# Variants of a minibinder against a bacterial ubiquitin Mut7-C domain-containing protein

The target is a bacterial ubiquitin Mut7-C domain-containing protein.

Target sequence: MNITLRLYATLNVYLPPESSNNETSLELPEAATISEALGVLGVPMNLPHIIFVNGCHVLRPDLSTHQLQDGDILGVFPAIGGG

Starting binder sequence: SYAGEILSVGLFKRLQKKLRKTARQIIKLLKKSKKGDLSDKTRAKIEKLLSKAIDILARLQEGKVKPGYTPEEKDEIVENLLQEIRDDIDRALQ

Computed backbone of the complex, before any changes:
Amino acid sequence: MNITLRLYATLNVYLPPESSNNETSLELPEAATISEALGVLGVPMNLPHIIFVNGCHVLRPDLSTHQLQDGDILGVFPAIGGG
Amino acid sequence: SYAGEILSVGLFKRLQKKLRKTARQIIKLLKKSKKGDLSDKTRAKIEKLLSKAIDILARLQEGKVKPGYTPEEKDEIVENLLQEIRDDIDRALQ
């Protein structure tokens, strides 16, 4: 399946070098979770703070269980200050 | 980079106030997302506000406050402010 991944602010350093507009397309196994999608780009799991799928907020404890669907738009913002 | 920036006490307090205000604006928009779909316009506004907040925080963290605070006093104030803001955002997301 394919998703659009948007990494905002300081997280955009994890996007591939050719990325534009803070986003990239990802090909994932069917039923891949948000955590698995972020793991493809090596995003440390302590950095995401505010997460949206198709404009709907997803809580941080649910990142390892929320399964993505083909065509999903995943948007991720960092914590202010990182931690 | 704000390394080497010297802040007056007045500016330091104004930057703290601006950071809190920016965080409240983000929280207001996040509460909208809990009630319905987040529009592209609202998402872009959250992105801009987060970028602004991160920049203000960099000034507070990297600068020095002279006269008025030791580096240790300044760092403690900034860390407490950061923790307050993170807690407020976490509550809004629940």

None of these binders has been made or assayed; their structures and binding effects are all predictions.

## Helix 2 and the target's aromatic residues

Step 1 makes two mutations in the binder's second helix, R43→F and L50→M. R43 lies against target Y8 and hydrogen-bonds to it, but also sits near the like charge of target R6. L50 rests on target F77 and I80. The pair is predicted to be helpful, and both mutations are carried forward. F43 meets the rings of target F52 and F77, while M50 keeps the leucine's partners. Relief of charge repulsion, aromatic packing and the flexibility of methionine could all contribute, and this step cannot separate them.

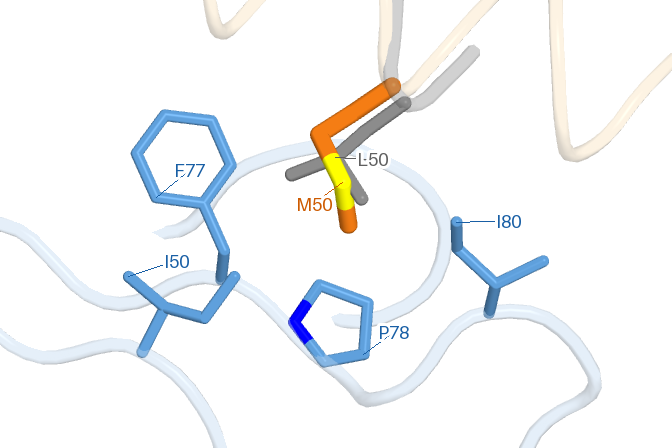
Binder L50→M beside target I50, F77, P78 and I80, with the old side chain in gray, the new one in orange and the target's residues in blue. These views use one predicted model apiece and draw its polar contacts as dashes; only those that persist from model to model count as bonds in the text.

Step 2, E47→M, replaces a helix 2 glutamate that leans on target Y8 and F77 and hydrogen-bonds to target N22. The variant scores below the best design so far and is set aside. Methionine still touches both rings but makes no bond to N22, which suggests that a purely nonpolar side chain is a poor match for this partly polar site.

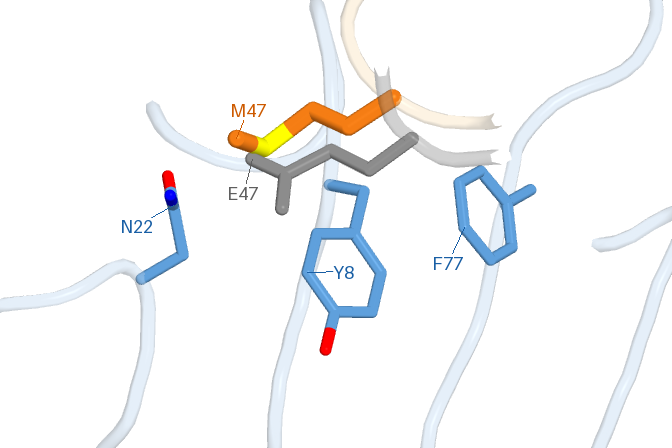
Binder E47→M with target Y8, N22 and F77.

Step 3 changes the same glutamate, E47→P, together with L38→K. L38, in the loop between binder helices 1 and 2, touches target F52 and shares a backbone hydrogen bond with target G55. The combination is predicted to be damaging and is dropped. K38 trades those contacts for one with target C56, and P47 keeps the two rings but loses the bond to target N22. Neighboring contacts also shift, with binder F43 leaving target F77. Proline may strain the helix, and lysine may be a poor substitute against an aromatic ring, but neither is tested alone.

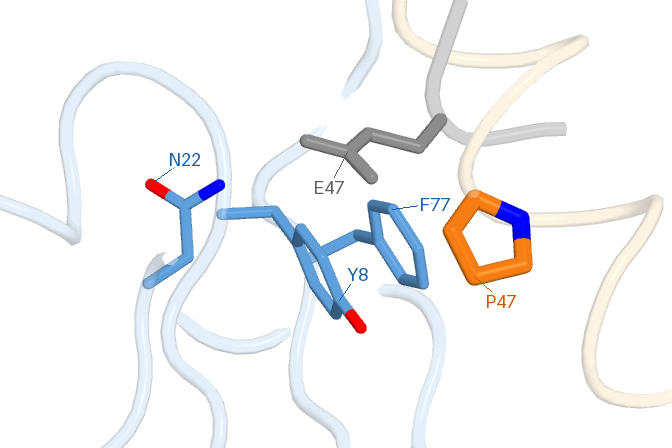
Binder E47→P with target Y8, N22 and F77.

Step 4, E47→T, again replaces the glutamate that contacts target Y8, F77 and N22. This mutation is predicted to be tolerated, with no gain, so E47 stays. Threonine only grazes target Y8, A9 and F77. The bond to N22 therefore seems dispensable, and a small polar residue appears to suit the site better than methionine does.

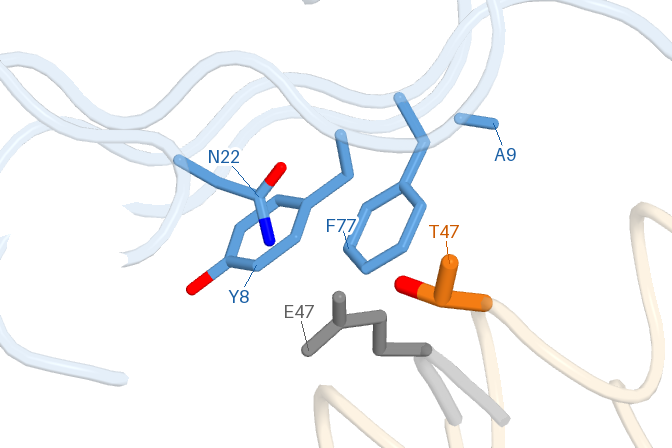
Binder E47→T with target Y8, A9, N22 and F77.

## The end of helix 3

In step 5, L93→S replaces a leucine near the binder's C-terminus that sits against target I50 and H57. The result is expected to be a weaker binder, and leucine is retained. Serine makes only glancing contact with target I50, H57 and L59, and the backbone bond between binder L38 and target G55 disappears. Serine is probably too short and polar to cover the isoleucine.

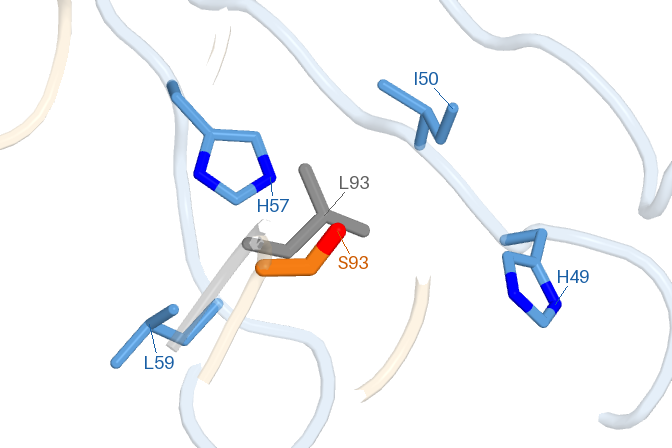
Binder L93→S with target H49, I50, H57 and L59.

## Helix 2 beside target Y8 and A9

Step 6 is S51→N, at a helix 2 position with no consistent target contact. It scores far above the best design so far and is adopted. N51 itself merely brushes target A9, but binder E47 now lies against A9 and hydrogen-bonds to its backbone, and the backbone of binder L93 gains a bond to target H57. The asparagine's own contact hardly explains so large an effect, which may come from a change in how the binder sits on the target.

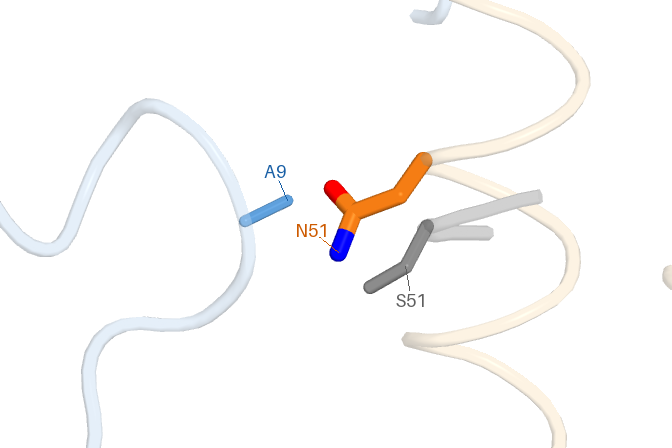
Binder S51→N with target A9.

Step 7 makes E47→N in this new setting, where the glutamate touches target Y8 and A9 and hydrogen-bonds to both the A9 backbone and target N22. The mutation is predicted to be advantageous and is kept. N47 preserves the Y8 contact and the bond to A9, while binder I89 loses touch with target H49. A short, neutral amide can both donate and accept hydrogen bonds, and it may serve this target loop without the cost of partly burying a charge.

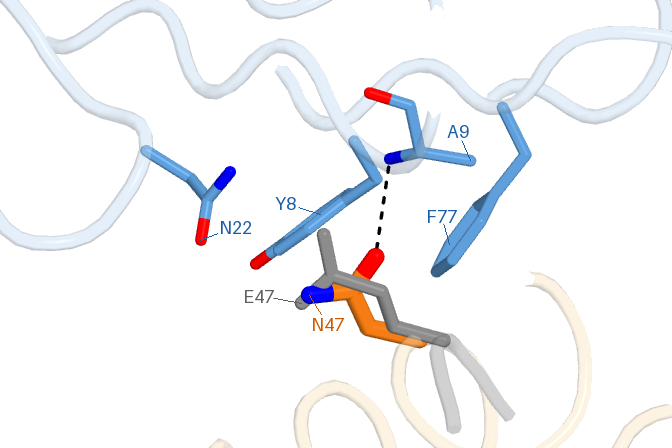
Binder E47→N with target Y8, A9, N22 and F77.

## Around the target's C-terminal tail

Step 8 combines S33→M in helix 1 with R86→V in helix 3. S33 touches target F52, and R86 hydrogen-bonds to the backbone of target I80, G81 and G82. Together the mutations are predicted to be very harmful, and neither is kept. V86 has no lasting contact with the target. M33 still touches F52, but binder L38 loses both that ring and its backbone bond to target G55. The cause could be the released tail, crowding of the binder's loop by methionine, or valine's poor fit to helical geometry.

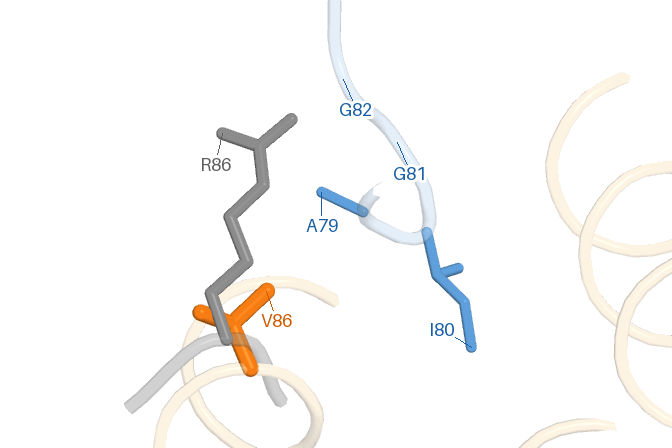
Binder R86→V with target A79, I80, G81 and G82.

Step 9, A53→E, changes a helix 2 alanine whose methyl group meets target I80. The variant is expected to be a weaker binder and is not carried forward. Glutamate still touches I80, but binder I54 parts from target T10, and binder D37 and L38 lose their respective contact and hydrogen bond with target G55. A larger, charged group against a hydrophobic side chain plausibly pushes the binder out of position.

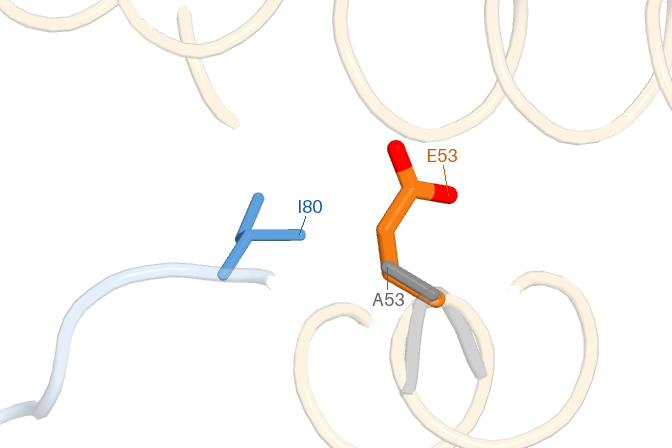
Binder A53→E with target I80.

## The polar site at target R60 and the nonpolar site at target F77

Step 10 makes D90→L in helix 3, where the aspartate hydrogen-bonds to target H49 and forms a salt bridge with target R60. The change is predicted to be harmless but brings no benefit, so D90 remains. Leucine makes no regular target contact. The lost polar interactions may be worth little because water can satisfy the same groups about as well.

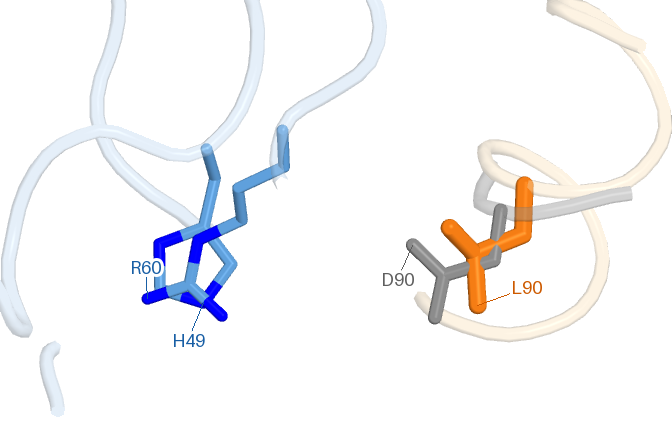
Binder D90→L with target H49 and R60.

Step 11, M50→L, restores the starting residue at a helix 2 position that now contacts target A9, F77, P78 and I80. It scores far below the best design so far, and methionine stays. Leucine touches the same residues, so the identity of the partners does not explain the drop. Elsewhere, binder N51 settles against target A9 and binder D37 leaves target G55. The unbranched methionine may follow this surface more closely than a forked side chain can. Because it isolates position 50, this step also suggests that L50→M contributes to the gain in step 1.

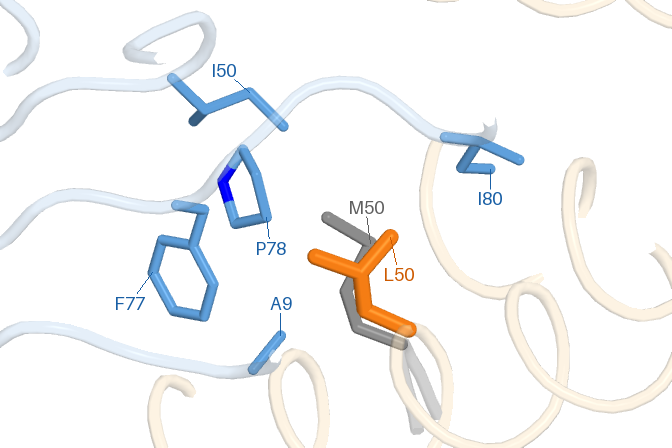
Binder M50→L with target A9, I50, F77, P78 and I80.

Step 12 returns to the aspartate paired with target H49 and R60, this time with D90→S. The variant scores about level with the best design so far, which stays unchanged. Serine has no stable target contact, and binder A53 slips away from target I80. Two quite different replacements now point to a small net contribution from the salt bridge.

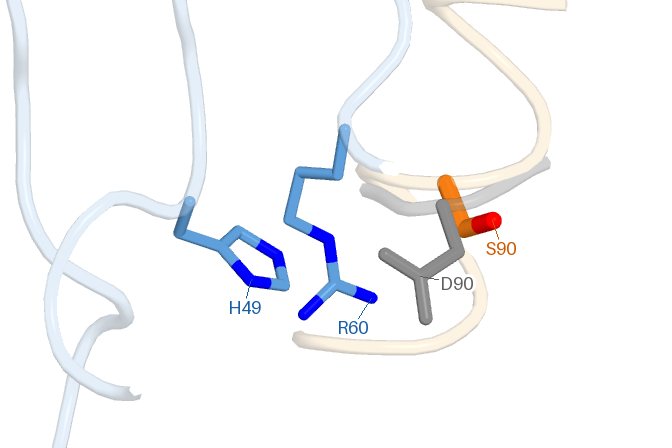
Binder D90→S with target H49 and R60.

## The strand bearing target I50 and F52

Step 13, L30→Q, replaces a helix 1 leucine lying across target I50 and F52. It is predicted to be severely damaging and is discarded. Glutamine only skims I50, and the binder's loop loses both the D37 contact and the L38 backbone bond with target G55. A polar amide is probably poor cover for this hydrophobic surface, and the leucine may also help hold the loop in place.

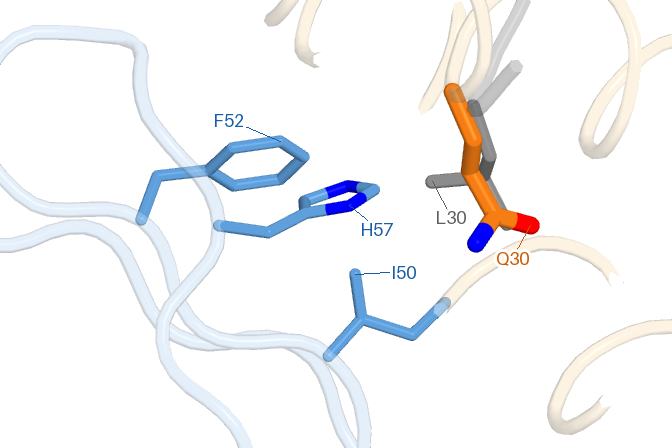
Binder L30→Q with target I50, F52 and H57.

Step 14 repeats L93→S in a design that now carries N47 and N51, with the leucine still resting on target I50 and H57. Once more the mutation is predicted to be harmful, and it is left out. Serine scarcely reaches target I50, H57 and L59. The same two loop interactions with target G55 vanish, as does the contact of binder A53 with target I80. Agreement in two backgrounds supports a need for nonpolar bulk here.

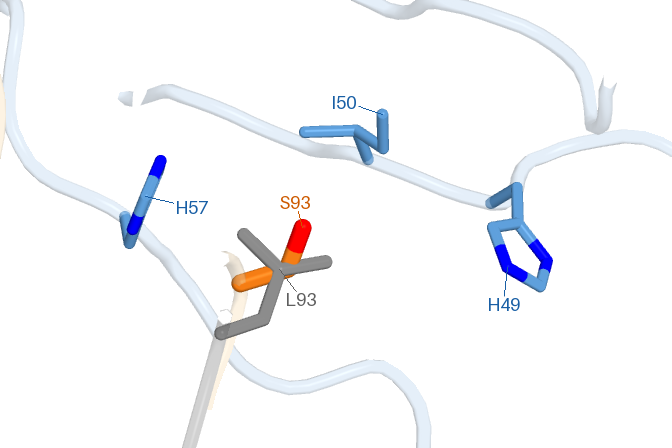
Binder L93→S with target H49, I50 and H57.

In step 15, L30→R puts arginine in place of the leucine on target I50 and F52. This variant is expected to be a much weaker binder, so L30 is retained. Arginine reaches both residues, although binder I89 loses its contact with target I50. Reaching the surface is apparently not enough: as with glutamine, the likely cost is a water-seeking group held against nonpolar side chains.

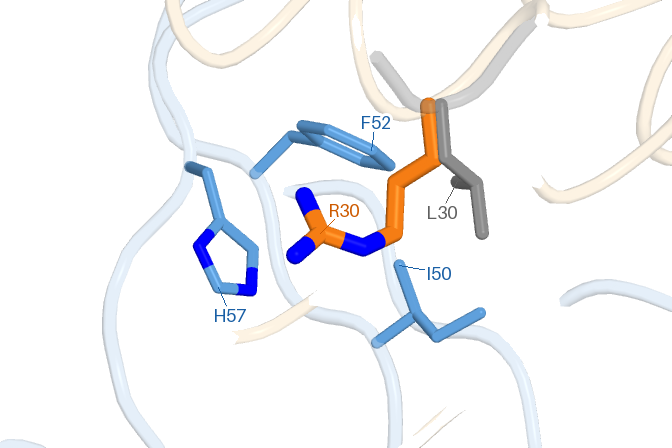
Binder L30→R with target I50, F52 and H57.

## Contacts near target G55 and the tail

Step 16 makes D37→P in the loop between binder helices 1 and 2, where the aspartate touches target G55. The mutation is predicted to be helpful and joins the design. Proline keeps that contact and adds one with target C56. Its ring offers a compact nonpolar surface, and its restricted backbone may steady the loop next to binder L38.

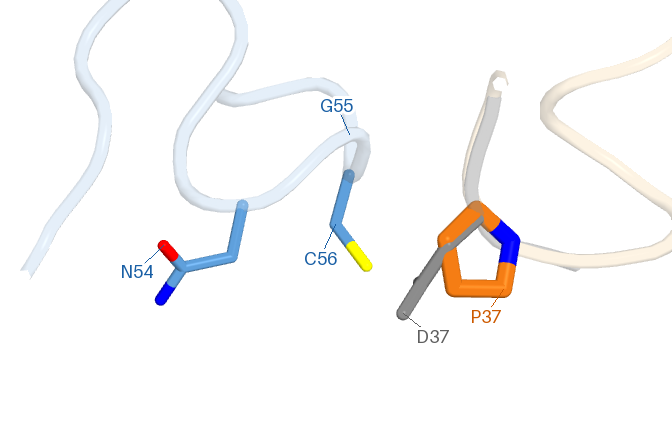
Binder D37→P with target N54, G55 and C56.

Step 17 pairs S33→T with R86→S. At this point S33 lightly touches target F52 and H57, while R86 lies against target H49 and hydrogen-bonds to the backbone of target G82. The pair is predicted to be tolerated, without improvement, and is not adopted. T33 brushes target F52, G55 and H57, and S86 only just reaches H49. Binder L82 loses contact with target I80, and binder D90 loses its salt bridge to target R60. Unless threonine compensates, the arginine's bond to the tail is dispensable, so the loss in step 8 may owe more to the methionine or valine introduced there.

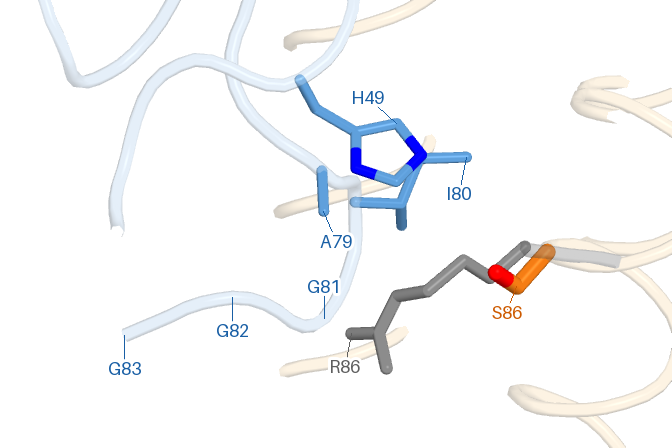
Binder R86→S with target H49 and tail residues A79 to G83.

## The whole interface

The best design overall is the one from step 16. It carries D37→P, R43→F, E47→N, L50→M and S51→N, and it is expected to be a much stronger binder than the starting design, with a confidently predicted interface.

Final binder sequence: SYAGEILSVGLFKRLQKKLRKTARQIIKLLKKSKKGPLSDKTFAKINKLMNKAIDILARLQEGKVKPGYTPEEKDEIVENLLQEIRDDIDRALQ

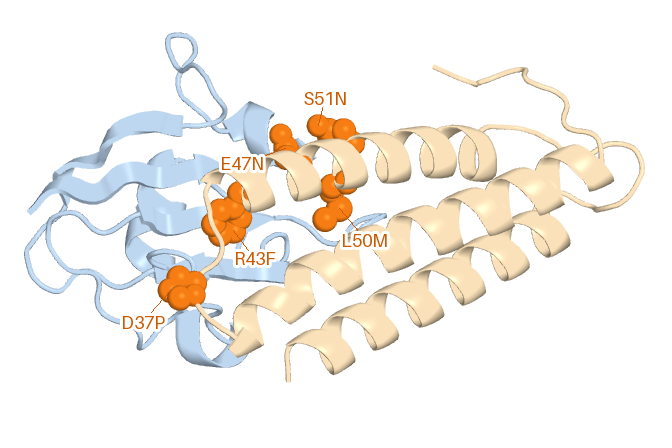
The final complex, with the target in pale blue, the binder in pale orange and the side chains that differ from the start as orange spheres.

The predictions favor a binder that covers target I50, F52, F77 and I80 with well-fitted nonpolar side chains. The strongest preferences are for leucine at binder position 30 and methionine at 50, followed by leucine at 93 and a small alanine at 53. Binder F43 lies among target Y8, F52 and F77, although its contribution is never isolated.

Beside target Y8 and A9, the predictions favor neutral polar residues, with asparagine at binder positions 47 and 51. In the binder's loop they favor proline at 37, next to an L38 whose backbone bonds to target G55. Every variant that loses this bond scores lower, though always with other changes alongside. The charged side chains at binder positions 90 and, less certainly, 86 appear replaceable despite their hydrogen bonds.

The binder changes predicted to be worth avoiding are polar or charged residues at 30, serine at 93, glutamate at 53, methionine at 47 and even the conservative leucine at 50, along with the pairs L38→K with E47→P and S33→M with R86→V.